# Mutating a nanobody against a small secreted fungal protein

The target was a small secreted protein from Exobasidiomycetes, possibly a single domain of it, and the binder was a 122-residue nanobody.

Target sequence: MNFFTSTLAVINLALLVSAAPNKSEEALTKRVDNRQLVSFQGGDGAAFCKAWKCACVNYEPTNTALYFQATYCQPGDFSGKNTNTEARVYCTFTDGTTQTQVVKHIAAETGATLVN

Starting nanobody: QVQLQESGGGLVQAGGSLRLSCAASGNTDNIRPTGWYRQAPGKEREFVASIYSSGSTHYADSVKGRFTISRDNAKNTVYLQMNSLKPEDTAVYYCAVVQVTYGSIITAKQYWGQGTQVTVSS

Structure prediction before any mutation:
């Protein structure tokens, strides 16, 4: 099913503003690495990451101005070891201006523990 | 690729009611409503009400008990019933949705309507 047929006056104006060459190179070069290390049970990093992503996308924060922005999960620590027991994760919500990490809440929901 | 069409705004006397609608069209796969926001002249846009995929609803304190958010998933439409309107409710009302993209990183993009004016006179 083809999903790109939309009447575009409003969307085109918004897309032109957001897609203009003024996407700042400075904004891209100041990316923050939001990844945090967690440990998990069960010995299956792929299953854990599936659960992590599901929990994050469906999380309902008490701050009702926040909405889901992005999530990441990869098995293993930052050296590529311990793929059966640790993962690098994030779960980001935003109010449109400020990003909020809710990793602690998702760790509690998935039975994971922050490592640091 | 998501279009949002707002309707139902207008002029109303204090104590009156209006029902706002926000219809989504175009590519609506993996779309989630985020809710309603408003912006009065000279003020920052503020949260009014939200509805989650679970059906859970949330409201700003200033509108609790007076406003009700609802949705019709078959029509890709979100509604805001506004009762007991006050002059301080005067604003342009915006609806918003997010569209989720699944990949190695799961991300969301927000889309806004153009807004509908609500004016409450005393």
């Amino acid at each position: 099913m083809n999903f790109f047929t939309s009447t575009l006056a409003v969307i085109n104006l918004a897309l032109l503003v957001s897609a203009a060459p003024n996407k700042s190179e400075e904004a891209l070069t100041k990316r923050v690495d939001n990844r945090q290390l967690v440990s998990f049970q069960g010995g299956d990093g792929a299953a854990f990451c599936k659960a992590w992503k599901c929990a994050c996308v469906n999380y309902e924060p008490t701050n009702t101005a926040l909405y889901f922005q992005a999530t990441y999960c990869q098995p293993g620590d930052f050296s590529g070891k311990n793929t059966n027991t640790e993962a690098r994760v994030y779960c980001t919500f935003t109010d449109g201006t400020t990003q909020t990490q809710v990793v602690k809440h998702i760790a509690a929901e998935t039975g994971a523990t922050l490592v640091n | 690729q998501v279009q949002l069409q707002e309707s139902g705004g207008g002029l109303v006397q204090a104590g009156g009611s209006l029902r706002l609608s926000c219809a989504a069209s175009g590519n609506t796969d993996n779309i989630r409503p985020t809710g309603w926001y408003r912006q009065a002249p000279g003020k920052e846009r503020e949260f009014v009400a939200s509805i989650y995929s679970s059906g859970s609803t949330h409201y700003a304190d200033s509108v609790k008990g007076r406003f009700t958010i609802s949705r019709d998933n078959a029509k890709n439409t979100v509604y805001l019933q506004m009762n007991s309107l006050k002059p301080e409710d005067t604003a342009v009302y915006y609806c918003a949705v997010v569209q989720v993209t699944y990949g190695s990183i799961i991300t969301a993009k927000q889309y806004w309507g153009q807004g509908t004016q609500v004016t409450v006179s005393s």

Residues are numbered sequentially along each chain, without an antibody numbering scheme. All structures here were predicted, and every binding outcome was computed from them rather than measured.

The starting nanobody laid CDR3 along a target strand, with I106 and A108 forming backbone hydrogen bonds to target T71 and Q69. I106 also packed against target K53, V57, F68 and T71, while V98 and Q110 met target Y67. In CDR2, Y52, S54 and S56 surrounded target E60. R32 in CDR1 reached the target helix at V57 and N58, and framework F47 rested on target T64.

Each trial mutated the best design so far, called the parent.

## Trial 1: Y102W

The Y102W variant showed a predicted loss in affinity. In CDR3, the tyrosine had only grazed target V57, and tryptophan found no steady contact as the pose shifted. So small a contact change does not explain the loss.

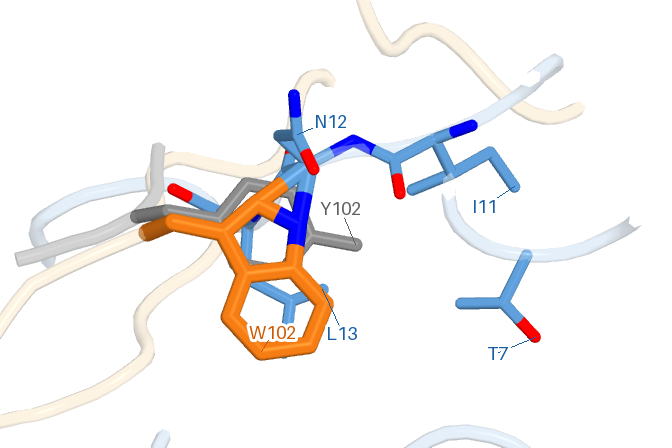
Y102W near target T7, I11, N12 and L13, with the old side chain gray, the new one orange and target residues blue. These views use one predicted model apiece and draw its polar contacts as dashes; the discussion ignores those that don't recur across predictions.

## Trial 2: S104D+Q110R

When S104D+Q110R was introduced into CDR3, predicted binding improved. Position 104 lost its backbone hydrogen bond to target K53. R110 gave up glutamine's hydrogen bond to target Y67 but kept the packing, adding a salt bridge to target E25 and a hydrogen bond to the backbone of target D95. Arginine's reach and charge plausibly helped, although neither mutation was tested alone. Both were carried forward.

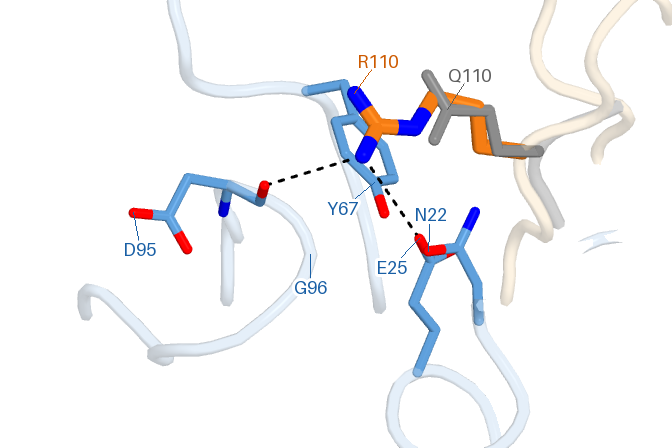
Q110R among target E25, Y67 and D95.

## Trial 3: Y52R+Y102E

The interaction made by Y52R+Y102E kept about the parent's predicted strength. Like tyrosine, R52 packed on target E60 and hydrogen-bonded to the backbone of target P61, and it also packed against that proline. No salt bridge formed. E102 had no steady partner, and binder F47 left target T64. The parent was retained.

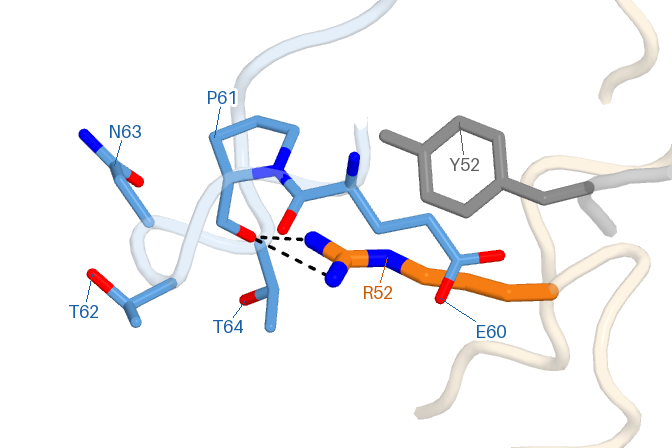
Y52R beside target E60, P61 and T64.

## Trial 4: V100A

The V100A variant was predicted to associate about as readily as the parent. This CDR3 valine had only brushed target F68, so shortening it probably sacrificed little. The mutation was not kept.

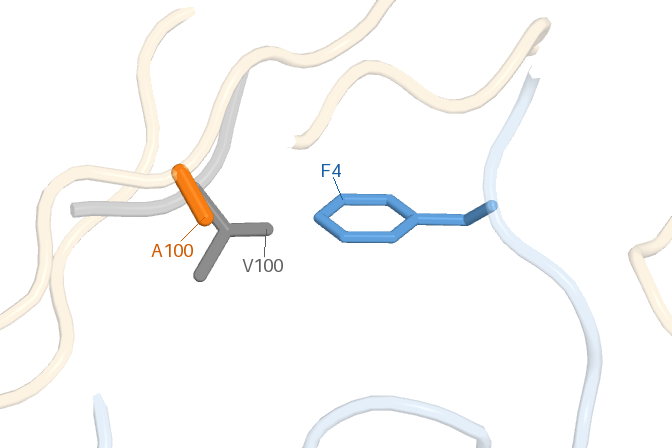
V100A with target F4.

## Trial 5: Y102I+R110K

Predicted binding deteriorated after Y102I+R110K. Lysine still packed on target Y67 but lost arginine's links to target E25 and D95, suggesting that positive charge alone was insufficient. I102 merely grazed target L8. Binder I31 and N76 picked up target F3, while I106 lost target V57. Either mutation could have been responsible.

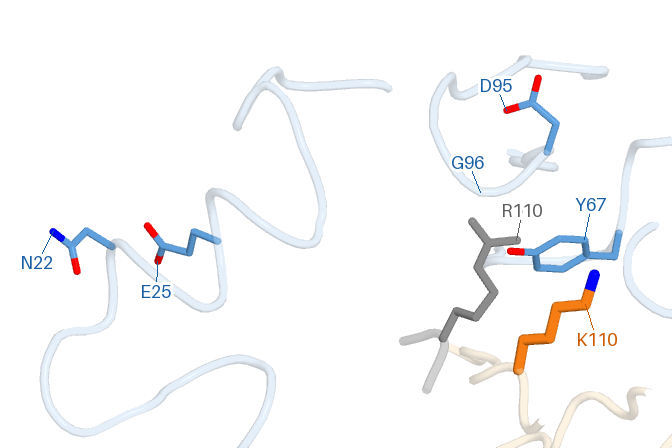
R110K among target E25, Y67 and D95.

## Trial 6: Y52D+Y102R

Y52D+Y102R produced a large predicted loss in affinity. D52 replaced tyrosine's packing and hydrogen bond with a negative charge close to target E60, and R102 made no steady contact. Binder S54 lost its hydrogen bond to that glutamate, and I106 lost target V57. Charge repulsion is a likely cause, though Y52D was not isolated.

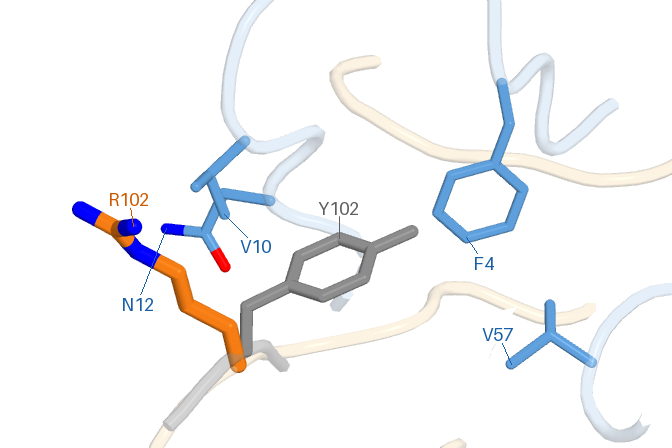
Y102R with target F4, V10, N12 and V57.

## Trial 7: I105L

With I105L in CDR3, predicted binding was essentially unchanged. Packing moved from target Y72 to target Y90, and binder Y102 gained contact with target F3. One aromatic partner apparently served as well as another, and the parent stayed.

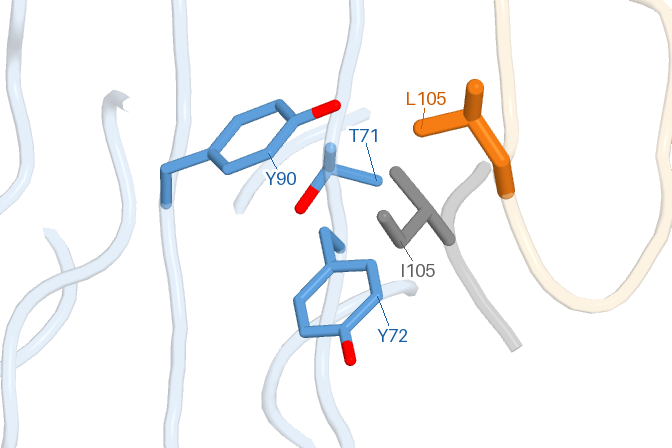
I105L beside target T71, Y72 and Y90.

## Trial 8: Y52V

The Y52V interaction matched the parent's computed strength. Valine still packed on target E60 but lacked the hydrogen bond to the backbone of target P61. Neither that bond nor the aromatic ring seemed essential. The mutation was not adopted.

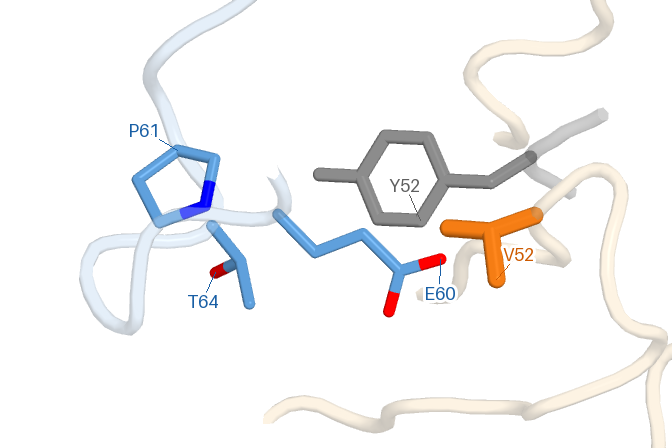
Y52V beside target E60, P61 and T64.

## Trial 9: A108G

The A108G variant was predicted to associate more readily than the parent. Removing the methyl group ended this residue's packing on target F68 and Q69 but preserved its backbone hydrogen bonding with Q69. Binder I106 also lost target V57, and R110 lost its salt bridge to target E25.

These losses do not explain the gain. Glycine, flexible and lacking a side chain, may have let CDR3 settle more comfortably against the strand. This variant became the parent.

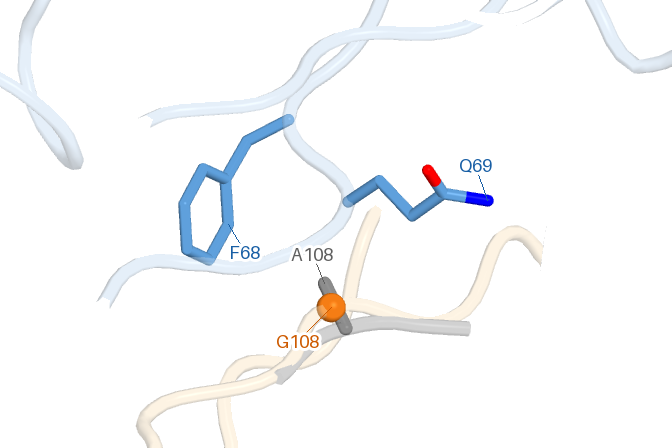
A108G against target F68 and Q69.

## Trial 10: R110Y

Predicted binding deteriorated sharply after R110Y. Tyrosine maintained packing on target Y67 and added a hydrogen bond to the backbone of target F68. However, binder V98 lost target Y67, and V100 lost its packing on target F68. The rigid ring may have gained its contact at its neighbors' expense.

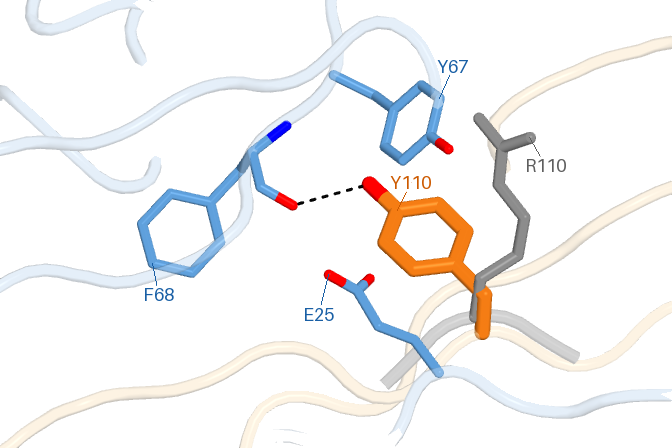
R110Y among target E25, Y67 and F68.

## Trial 11: R32N+R110T

R32N+R110T gave a computed loss in affinity. R32 had packed on target V57 and hydrogen-bonded to target N58, whereas asparagine only skimmed both. The short T110 likewise scarcely reached target Y67. Binder H58 gained a hydrogen bond to target E60 and I106 regained target V57, but the parent stayed. This trial alone could not separate the two mutations.

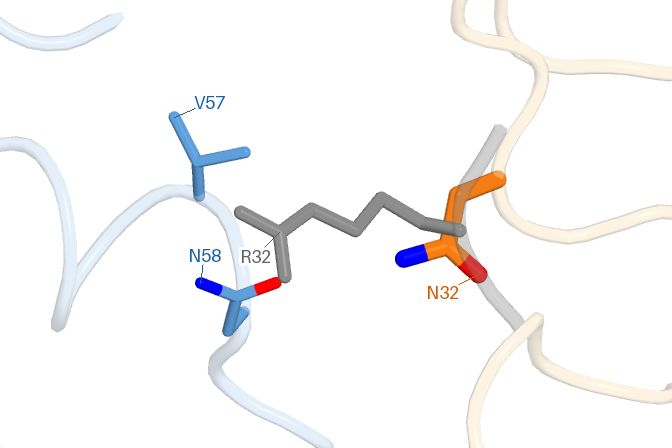
R32N beside target V57 and N58.

## Trial 12: G108T

When G108T was introduced, predicted binding weakened greatly. Threonine preserved the backbone pairing with target Q69, packed on target F68 and Q69, and added hydrogen bonds to their backbones. Binder D104 and I106 gained contacts with target K53 and V57, respectively, but V100 lost target F68. Despite the richer local contacts, a branched side chain probably disturbed the loop's fit.

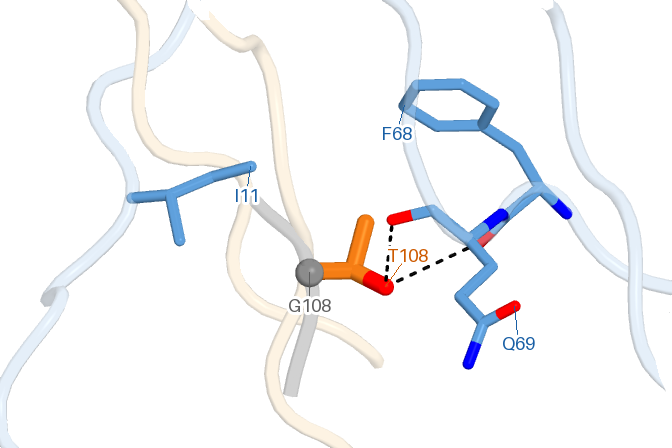
G108T with target I11, F68 and Q69.

## Trial 13: G108N

The G108N interaction lost much of the parent's predicted strength. Glycine had paired with the backbone of target Q69, but with asparagine the nanobody could not be placed reliably. No new contacts could be interpreted, although the result was consistent with limited room beside the strand.

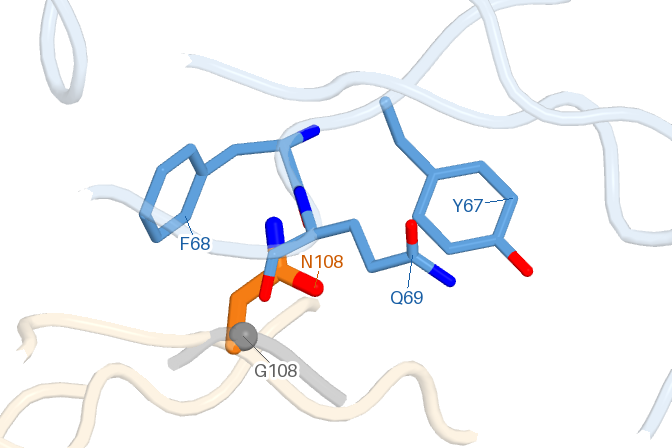
G108N laid onto the parent's pose, beside target Y67, F68 and Q69.

## Trial 14: S56P+G108R

The S56P+G108R variant was predicted to associate far less readily than the parent, and its position on the target was uncertain. Proline replaced a serine that lightly touched target E60, while arginine added bulk at the pairing with target Q69. The preceding results made G108R suspect, but proline could also have distorted CDR2.

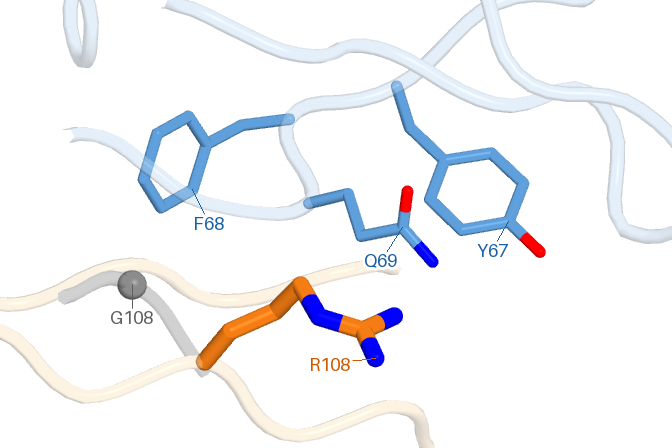
G108R with target Y67, F68 and Q69.

## Trial 15: Y52R+R110H

Predicted binding fell steeply after Y52R+R110H, and the nanobody adopted a different pose. R52 extended its packing from target E60 to P61 and T64 and hydrogen-bonded to the P61 backbone. H110 kept target Y67 and added packing and a backbone hydrogen bond with target E25. Since Y52R had been tolerated in trial 3, in another background, histidine was the likelier culprit.

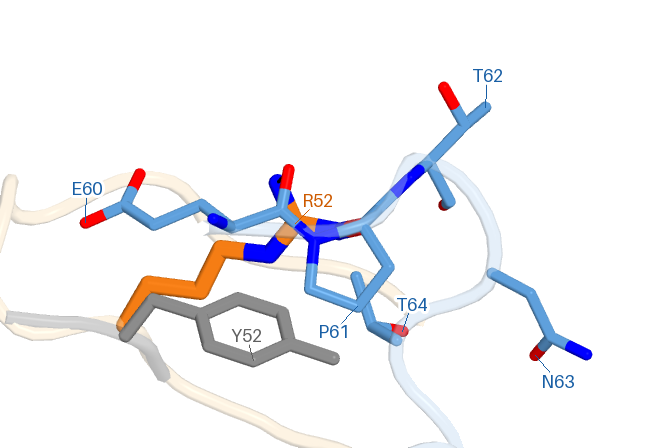
Y52R along the target loop from E60 to T64.

## Trial 16: Y52H

The Y52H variant showed no real change in predicted affinity. Histidine retained packing on target E60 and added a hydrogen bond to the backbone of target N58. As with valine, the position appeared tolerant, and the parent stayed.

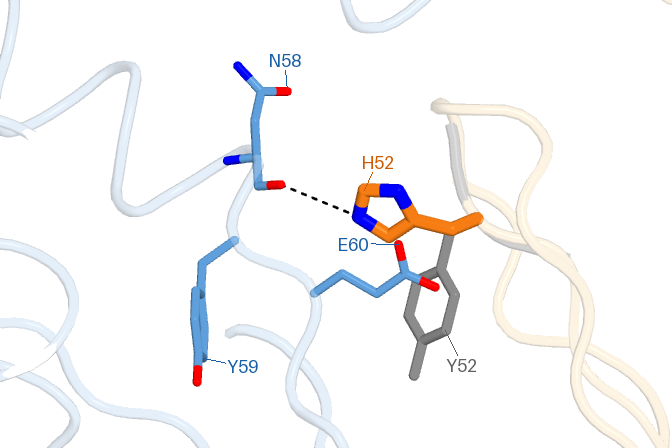
Y52H beside target N58, Y59 and E60.

## Trial 17: S56K

Introducing S56K left predicted binding about the same, although the pose was different. Like serine, lysine made only glancing contact with target E60, so a nearby opposite charge did not guarantee a salt bridge. The mutation was not kept.

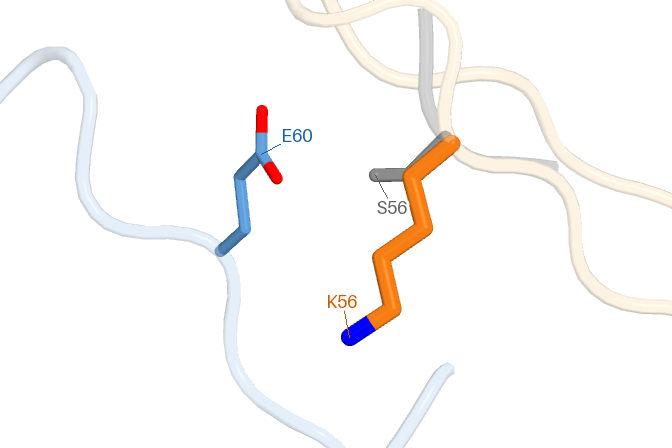
S56K near target E60.

## Trial 18: S56K+G108T

The S56K+G108T interaction was computed to be far weaker than the parent's. K56 now formed a salt bridge with target E60, and T108 again added packing on target F68 and a hydrogen bond to the Q69 backbone. Other contacts appeared at target K53 and Y67, but binder R32 lost its bond to target N58, and V100 again lost target F68. The single mutants pointed to G108T as the cause, and the salt bridge did not rescue it.

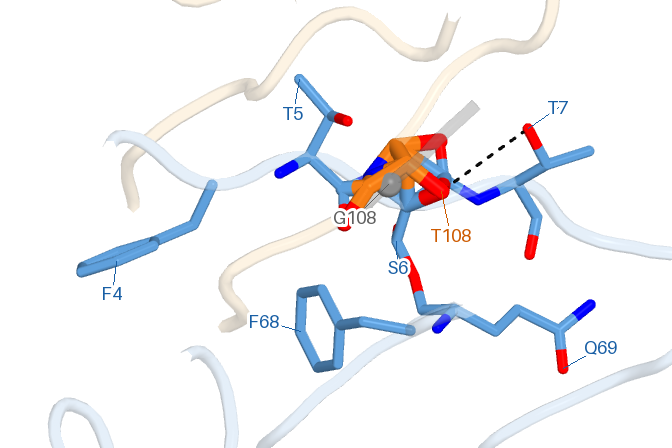
G108T with target F68, Q69 and residues F4 to T7.

## Trial 19: R32N

The R32N variant was predicted to associate more readily than the parent and was kept. Arginine's packing on target V57 and hydrogen bond to target N58 faded to light touches, while binder H58 gained a hydrogen bond to target E60. The shorter side chain may have allowed CDR2 to settle better. Because R32N helped alone, the loss in trial 11 could be traced to adding R110T.

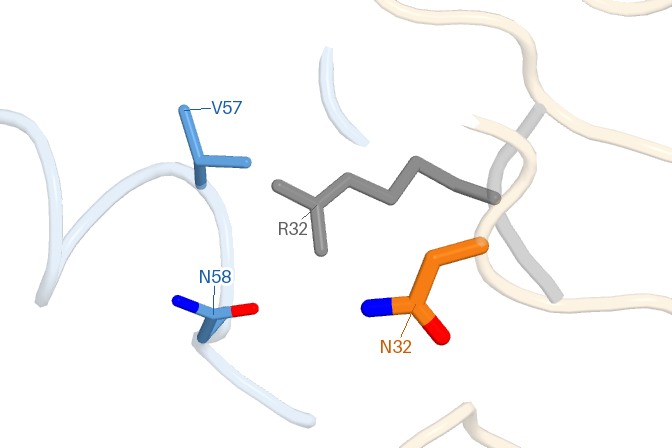
R32N next to target V57 and N58.

## The final design

The best design overall carried R32N+S104D+A108G+Q110R. Its predicted binding was far better than that of the starting nanobody, and its interface was modelled with confidence.

Final nanobody: QVQLQESGGGLVQAGGSLRLSCAASGNTDNINPTGWYRQAPGKEREFVASIYSSGSTHYADSVKGRFTISRDNAKNTVYLQMNSLKPEDTAVYYCAVVQVTYGDIITGKRYWGQGTQVTVSS

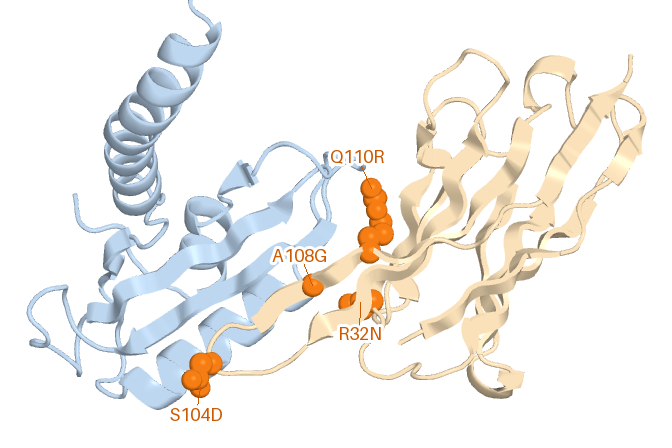
The final complex, with the target pale blue, the binder pale orange and the mutated side chains as orange spheres.

## What this target wants from a binder

The predictions favored a CDR3 paired with the target strand, through the backbones of binder I106 and G108 and target T71 and Q69. Hydrophobic side chains supported that pairing: binder I106 on target K53, F68 and T71, V100 on target V57 and F68, and V98 on target Y67. Glycine was preferred at binder position 108, and every variant with something larger than alanine there fared far worse.

At binder position 110, the models favored arginine lying against target Y67, even without its salt bridge. Every variant that replaced it lost predicted affinity, though only tyrosine was tested alone. At position 32, asparagine was preferred to arginine. D104 was carried along without its own contribution being established.

Around target E60, the favored design offered hydrogen bonds from binder S54, S56 and H58, with F47 on nearby target T64. Binder position 52 accepted tyrosine, valine or histidine, all of which packed on the glutamate.

The predictions argued against bulk at binder position 108, rings at 110, tryptophan at 102 and, less certainly, a negative charge at 52. Extra contacts were a poor guide, since several variants gained them while losing predicted affinity, and two helpful mutations made a side chain smaller.